# Substitutions in a minibinder against an Acinetobacter LprI-like protein

An arginine stands out on this helical binding site, its long, charged side chain set beside a patch of leucine, isoleucine, methionine and tyrosine. The target is a lysozyme inhibitor LprI-like N-terminal domain-containing protein from Acinetobacter, possibly represented here by a single domain. The binder has 64 residues.

Target sequence: MKILIALILTTIPFATYAMCENERSNGTTISINECYKKEAQKSDKKIMQVYTNYKNTLNTTEQKNLLEVQRSWISYKMKQCNFEVASYGTIAGQLHAQCMINMNNRRINELKYMQDCGLESSSNFCMNYRPA

Starting binder: DIFDELDGMDADELFDALDKIVREAKEAGDSKEDIEQAFEYLIDNYGSRATSAILLVLNEVEDE

Predicted complex (target, then binder):
């Protein structure tokens, strides 16, 4: 089971760019929903890897603080995406997955920026210049 | 079942539930690998809503 899951995870590189384009054009509701589920899972695994890479550059106190931040961010993400889809019917699952992926992409950029900033040993001023 | 319970939780309840599962598994003598298999089952059978939280809590589990 873990080997099959790992193989699936390592074969994702191209699907995330197109995000279910073929299924939306040619698929059924079931195949579209399954594609969105797979893309959201790929996105969650990607942000987990980015988070872990950054965490591993930090000392123990910083790691604890980053964990508290990341838990809070996940809570915010879940509430935000629930809010965005609250009024929708049968497509709410697809919209929710899209919201989750979009928020992950923005957070990935933030985590990578903070890691790159930490590589400068003399200053944290780059933390004040966050990308929009 | 556990999926019905998780589906009804807000984000804070979800983290508390996942932390409780890890704590109880450790008390039962389960290894990190056992916890990983259980959480992979949750991911496979639960939609995208909880996957971020499940993966973060799993990453917190120390090797035994």
């Amino acid at each position: 089971m873990k080997i099959l899951i790992a193989l699936i995870l390592t074969t994702i590189p191209f699907a995330t760019y197109a995000m279910c384009e073929n299924e939306r054009s040619n698929g059924t509701t079931i195949s579209i929903n399954e594609c969105y589920k797979k893309e959201a899972q790929k996105s969650d695994k990607k942000i987990m890897q980015v988070y872990t890479n950054y965490k591993n550059t930090l000392n123990t106190t910083e790691q604890k603080n980053l964990l508290e931040v990341q838990r809070s961010w996940i809570s915010y993400k879940m509430k935000q995406c629930n809010f965005e889809v609250a009024s929708y019917g049968t497509i709410a699952g697809q919209l929710h997955a899209q919201c989750m992926i979009n928020m992950n992409n923005r957070r990935i950029n933030e985590l990578k920026y903070m890691q790159d900033c930490g590589l400068e040993s003399s200053s944290n001023f780059c933390m004040n210049y966050r990308p929009a | 079942d556990i999926f019905d319970e998780l589906d009804g939780m807000d984000a804070d309840e979800l983290f508390d539930a996942l932390d409780k599962i890890v704590r109880e598994a450790k008390e039962a003598g389960d290894s990190k690998e056992d916890i990983e298999q259980a959480f992979e089952y949750l991911i496979d059978n639960y939609g995208s809503r909880a996957t971020s939280a499940i993966l973060l809590v799993l990453n917190e589990v120390e090797d035994e």

All structures and binding changes below are predictions from a computational model, not observations. Each design is made from, and compared with, the incumbent: the best design so far, initially the starting binder.

## Gly47Val

What does Gly47Val do in the loop before the binder's fourth helix? It is predicted to weaken binding greatly, so the starting binder remains the incumbent.

Glycine only grazes target Lys37, and valine makes no lasting contact. Binder Ser48 comes to rest against Lys37, while binder Asn59 loses its hydrogen bond to target Lys55. Glycine allows backbone angles that valine resists, so the substitution may distort the loop and shift the following helix.

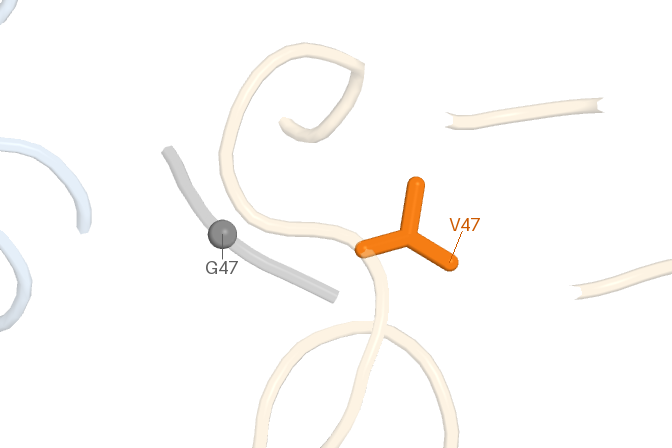
Gly47Val with the old binder overlaid on the new pose, in the close-up colours of gray for old, orange for new and blue for target residues, none of which is near enough to draw here. In every panel, a dashed line is a polar contact in that particular model; a bond that most other predictions lack is treated as absent in the text.

## Ser52Ala and Ala53His

How do Ser52Ala and Ala53His, neighbors on the fourth helix, fare together? The design is predicted to bind better and becomes the incumbent.

Alanine gives up serine's hydrogen bonds to target Asp44 and Lys77 but still meets Ile74. Histidine lies against target Ile74 and Met78, where Ala53 only brushed Ile74. Binder Ala11, Arg49 and Thr51 gain contacts with target Lys79, Met78 and Gln41, respectively. Fuller coverage of nonpolar surface may outweigh the lost hydrogen bonds, though neither substitution can be credited alone.

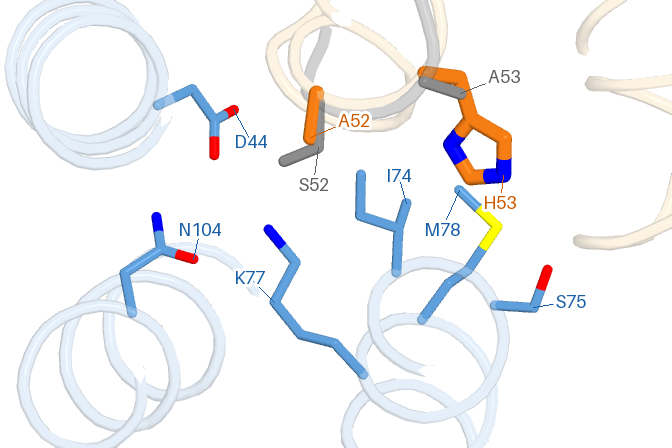
Ser52Ala and Ala53His with target Asp44, Ile74, Lys77 and Met78.

## Arg49Phe and Leu56Arg

What follows from Arg49Phe in the loop and Leu56Arg on the fourth helix? The pair is computed to be strongly unfavorable and is dropped.

In the incumbent, Arg49 touches target Met78, and Leu56 nestles among target Met48, Tyr51, Leu67, Gln70, Arg71 and Ile74. The new design cannot be placed reliably on the target. Putting a positive charge in a largely hydrophobic pocket beside Arg71 is a plausible cause, but the phenylalanine may also contribute.

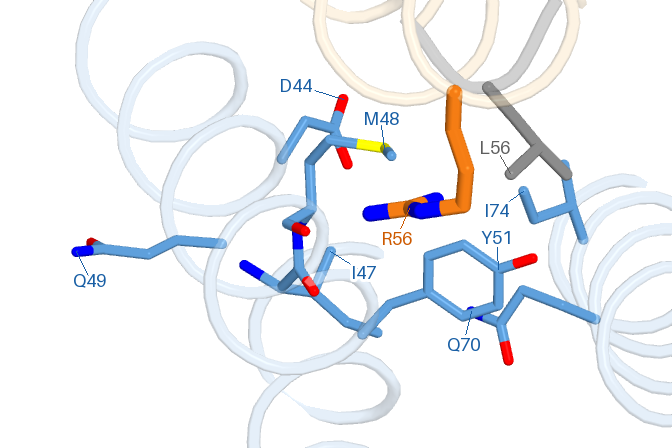
Leu56Arg overlaid on the incumbent's pose, near target Met48, Tyr51, Gln70 and Ile74.

## Ile43Leu

Does Ile43Leu, which moves a methyl branch on the third helix, matter? It is predicted to strengthen binding, and this design takes over as incumbent, carrying Ala52 and His53 with it.

Residue 43 loses its backbone hydrogen bond to target Gln41, keeping only a glancing contact. However, binder Ser48 now meets Gln41, and binder Asp63 forms a salt bridge with target Lys55. The benefit is probably indirect: leucine lacks isoleucine's branch next to the backbone and may let the helix and loop settle differently.

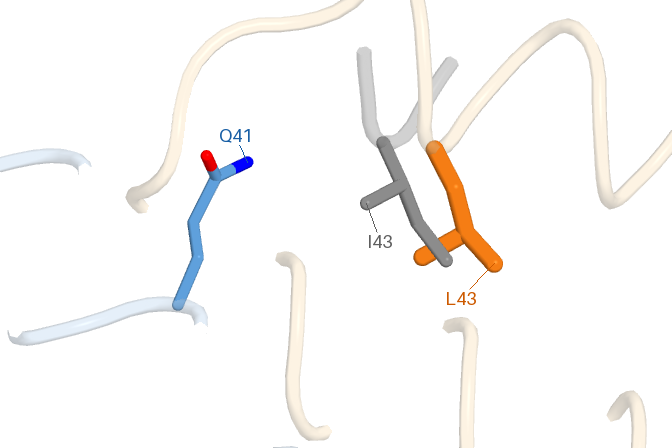
Ile43Leu beside target Gln41.

## Asp19Ser and Leu43Glu

What happens with Asp19Ser on the second helix and Leu43Glu on the third? The design is predicted to bind far worse, and the incumbent stays.

No trustworthy pose emerges. Asp19 had formed a salt bridge with target Arg71, which a short, neutral serine cannot replace, whereas Leu43 had hardly reached target Gln41. The missing charge pair is a reasonable suspect, although glutamate could also disturb the binder's own packing.

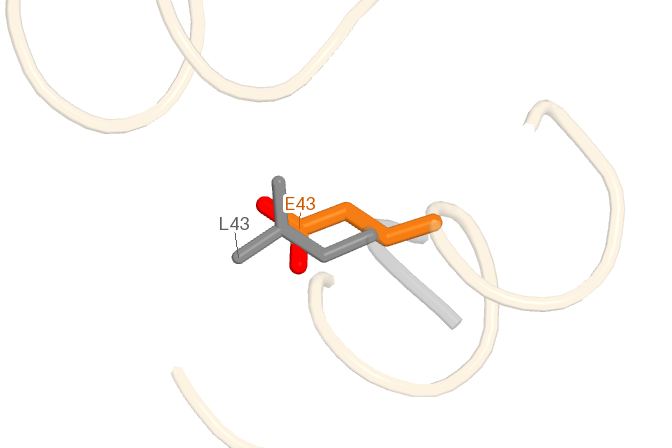
Leu43Glu overlaid on the incumbent's pose, with no target residue near enough to draw.

## Tyr46Thr

How does the loop respond to Tyr46Thr? Binding is predicted to stay about the same, and the substitution is not kept.

Tyrosine has no persistent contact with the target, and threonine merely skims target Gln41. The aromatic ring appears to contribute little to this interface.

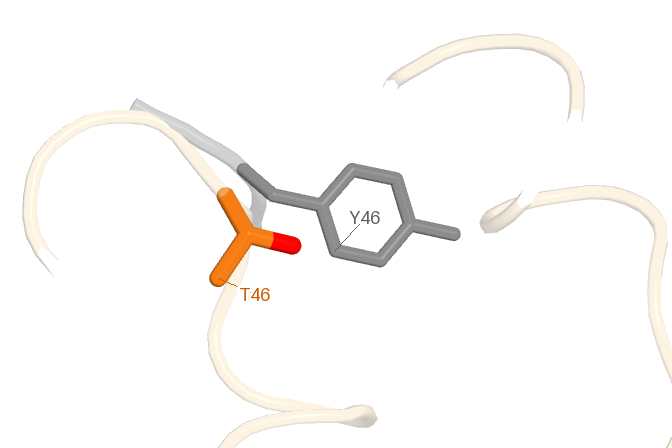
Tyr46Thr, with no target residue close enough to show.

## Ser48Ala

What is the effect of Ser48Ala, which removes a hydroxyl from the same loop? It is computed to be roughly neutral, leaving the incumbent in place.

Both side chains rest against target Gln41. That contact apparently needs no hydroxyl, and either small residue can supply it.

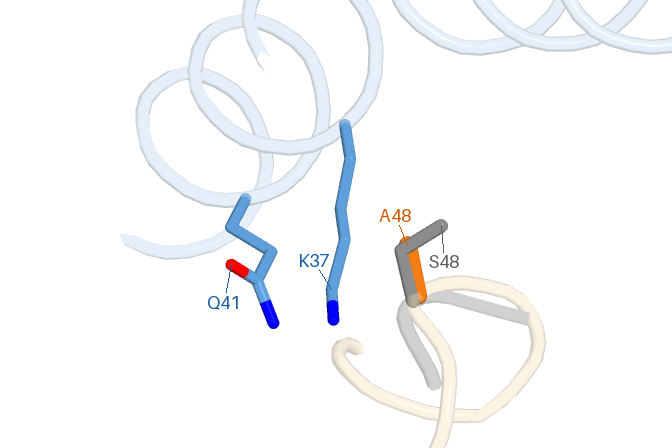
Ser48Ala with target Lys37 and Gln41.

## Asn59Gln

What comes of lengthening an amide on the fourth helix with Asn59Gln? The design is predicted to bind about as well, and asparagine is retained.

Glutamine keeps the contact with target Met48 but loses the hydrogen bond to target Lys55. Water may readily replace such a bond. This also suggests that losing it is not the main problem with Gly47Val.

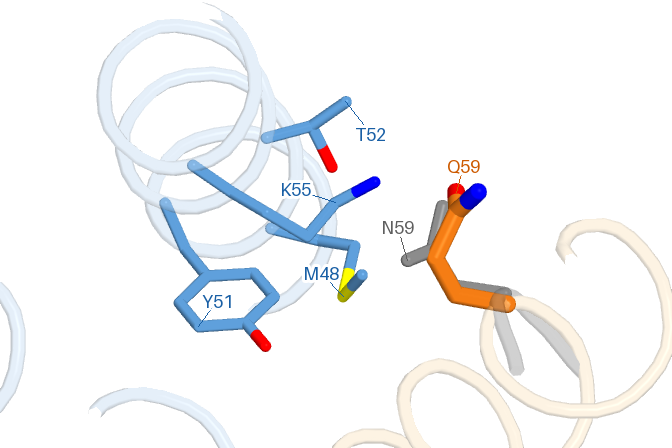
Asn59Gln with target Met48, Tyr51, Thr52 and Lys55.

## Leu55Val

How does Leu55Val, one hydrophobic residue for another on the fourth helix, compare? It is predicted to weaken binding sharply and is set aside.

Leucine spans target Asp44, Lys45 and Met48, while the shorter valine reaches only Met48. Even charged residues offer carbon atoms to pack against, and leucine seems long enough to use them. Valine's lower preference for helices may add to the cost.

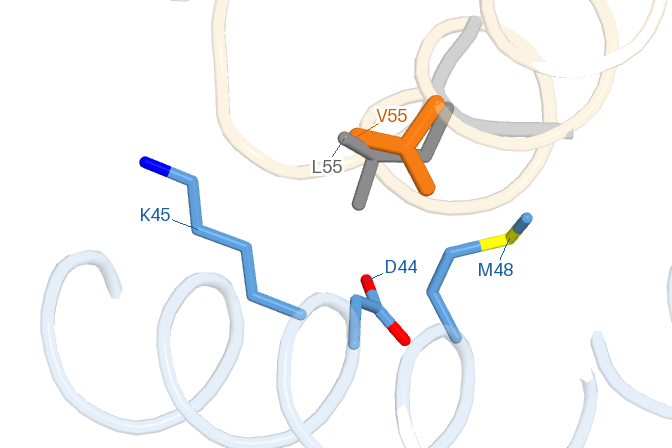
Leu55Val with target Asp44, Lys45 and Met48.

## Arg23Lys

Does Arg23Lys on the second helix make a difference? Predicted binding is essentially unchanged, so arginine stays.

Neither residue holds a contact with the target, and the positive charge is preserved, so the interface has little to respond to.

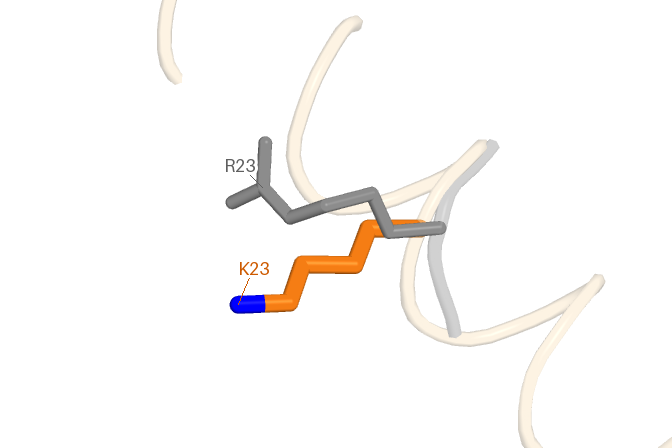
Arg23Lys, with no target residue within drawing range.

## Leu43Arg

What does a positive charge on the third helix, from Leu43Arg, bring? The substitution is computed to be about neutral and is not carried forward.

Arginine, like leucine, only grazes target Gln41. Binder Tyr46 gains a backbone hydrogen bond to Gln41, while Ser48 loses its contact there and binder Asp12 loses a hydrogen bond to target Ser75. Position 43 evidently need not be hydrophobic. Arginine is also unbranched next to the backbone, consistent with the explanation suggested for Ile43Leu.

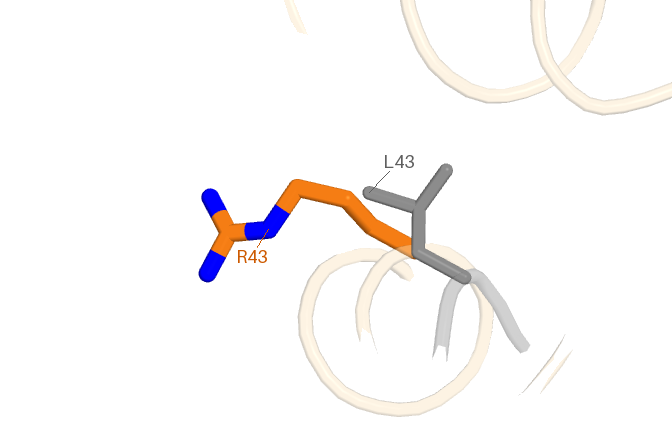
Leu43Arg, with no target residue close enough to appear.

## Leu14Tyr

How does a larger side chain fare with Leu14Tyr on the second helix? This design is predicted to bind much worse, and leucine is kept.

Leucine lies against target Met78, but tyrosine finds no stable partner on the target. Binder Ala11, Ser48 and Leu55 also lose contacts with target Lys79, Gln41 and Asp44, respectively. Such scattered losses suggest that the bulky ring alters how the whole binder sits.

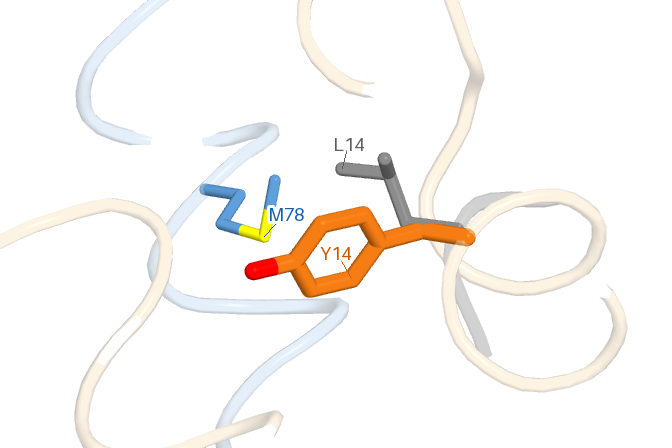
Leu14Tyr beside target Met78.

## Leu56Ala

What results when Leu56Ala trims a side chain on the fourth helix? It is computed to be highly unfavorable, and the incumbent stands.

The design has no dependable pose. A lone methyl group cannot fill the pocket that leucine occupies among target Met48, Tyr51, Leu67, Gln70, Arg71 and Ile74. Because nothing else changes, this design points to Leu56 as an anchor and strengthens the earlier suspicion of Leu56Arg.

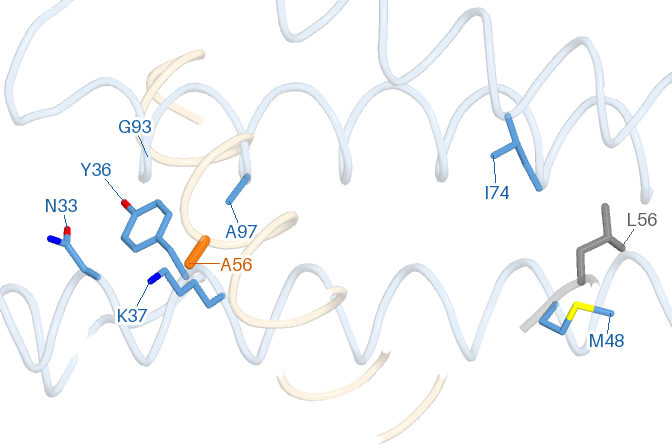
Leu56Ala overlaid on the incumbent's pose, with target residues including Tyr36, Lys37, Met48 and Ile74.

## Asp12Glu and Tyr46Thr

Where does combining Asp12Glu on the second helix with Tyr46Thr lead? The design is predicted to bind much like the incumbent and does not replace it.

Glutamate keeps the salt bridge to target Lys79 but loses the hydrogen bond to Ser75. Threonine lightly touches target Lys37 and Gln41. Since Tyr46Thr alone changes little, either acidic residue appears acceptable at position 12.

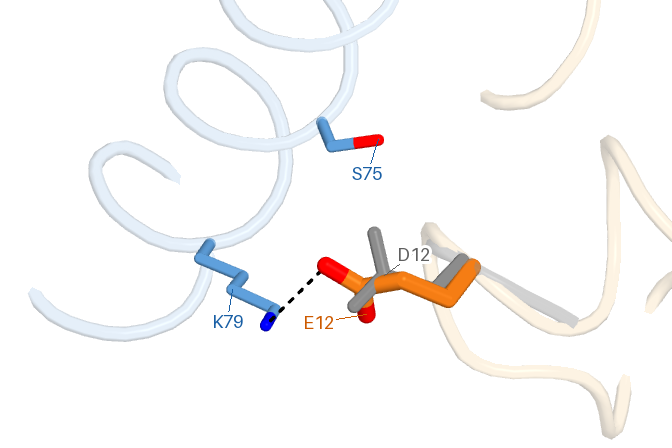
Asp12Glu with target Ser75 and Lys79.

## Ala11Gln and Leu56Ala

What happens when Ala11Gln on the second helix accompanies Leu56Ala? Together they are predicted to weaken binding severely, and neither is kept.

Again the binder cannot be positioned with confidence. Ala11 had fitted against target Ser75, Met78 and Lys79, where glutamine might be crowded. Yet removing Leu56 from its pocket is enough to produce this outcome, so the design shows only that glutamine does not compensate.

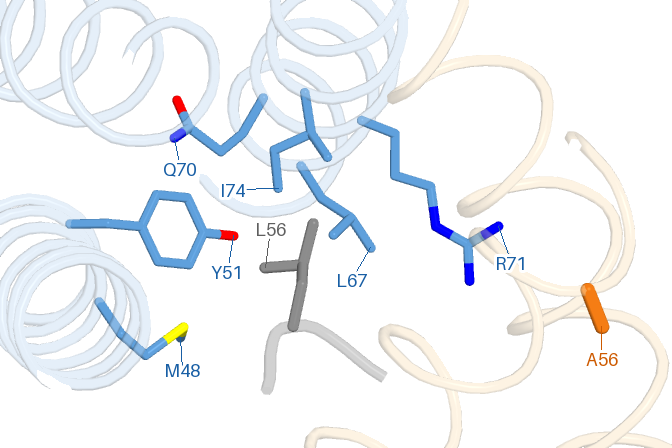
Leu56Ala overlaid on the incumbent's pose, among target Met48, Tyr51, Leu67, Gln70, Arg71 and Ile74.

## Ala52Arg and Val57Lys

How does the fourth helix take Ala52Arg with Val57Lys? The combination is computed to be very unfavorable and is discarded.

In the incumbent, Ala52 sits against target Ile74, and Val57 just brushes target Arg71. The new design yields no reliable pose. Arginine may be too large for alanine's space, and lysine may be repelled by Arg71, but their effects cannot be separated.

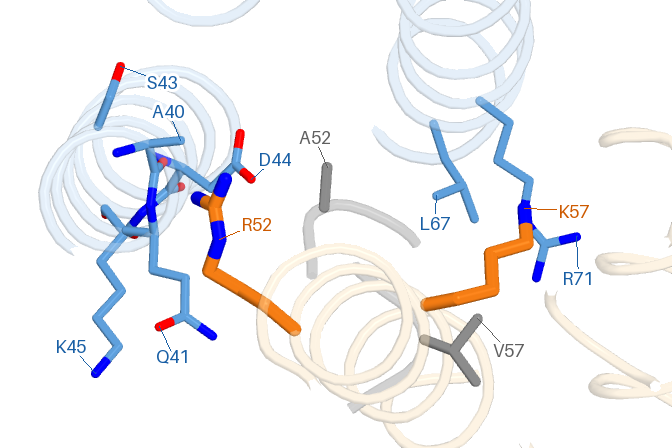
Ala52Arg and Val57Lys overlaid on the incumbent's pose, with target residues including Gln41, Asp44, Leu67 and Arg71.

## Asp12Ser and Phe15Leu

What do Asp12Ser and Phe15Leu, both on the second helix, do together? The design is predicted to bind far worse, so the incumbent remains.

Serine only skims target Ser75 and Lys79, losing aspartate's hydrogen bond and salt bridge. Leucine still meets target Arg71 but, unlike phenylalanine, misses Ile74. Binder Asp10 picks up a salt bridge to Lys79, and binder Arg49 touches target His96. With Lys79 paired again, reduced coverage of Ile74 is a plausible cause, though neither substitution is tested alone.

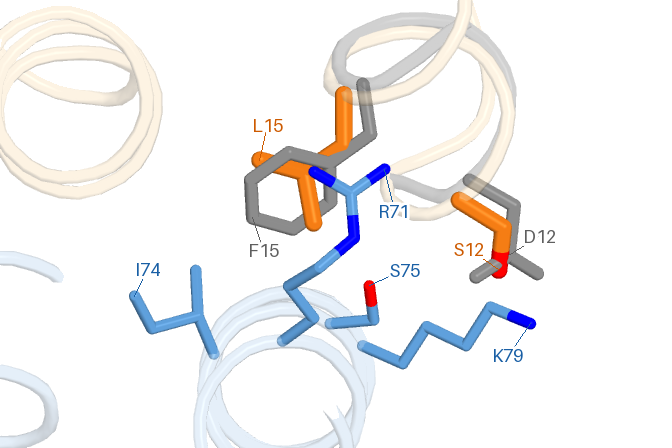
Asp12Ser and Phe15Leu with target Arg71, Ile74, Ser75 and Lys79.

## The final design and what the target wants

The overall best design carries Ile43Leu, Ser52Ala and Ala53His. It is predicted to bind better than the starting binder, and its interface is modelled with confidence.

Final binder: DIFDELDGMDADELFDALDKIVREAKEAGDSKEDIEQAFEYLLDNYGSRATAHILLVLNEVEDE

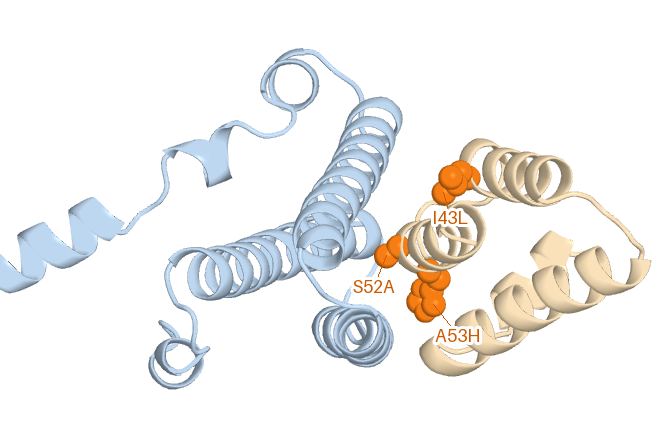
The final complex, with the target pale blue, the binder pale orange and the side chains that differ from the start as orange spheres.

The predictions favor well-fitted hydrophobic side chains on the binder's second and fourth helices. The clearest cases are Leu56 in the pocket bordered by target Met48, Tyr51, Leu67 and Ile74, Leu55 across target Asp44, Lys45 and Met48, and Leu14 against target Met78. Paired substitutions give less direct support for Phe15, a small Ala52 and His53 around target Ile74.

The favored design also meets the target's positive charges with acidic residues: binder Asp19 and Glu60 at Arg71, Asp12 at Lys79 and Asp63 at Lys55, although none is tested alone. Away from the main contacts, the predictions prefer glycine to valine at binder position 47 and leucine to isoleucine at 43, where arginine also serves. Positions 12, 23, 46, 48 and 59 tolerate the modest alternatives described above, provided, perhaps, that 12 stays acidic.

They argue against shrinking Leu55 or Leu56, enlarging Leu14 to tyrosine and stiffening the loop at Gly47. More tentatively, they disfavor removing Asp19's charge or adding long, positive side chains near target Arg71 and Ile74.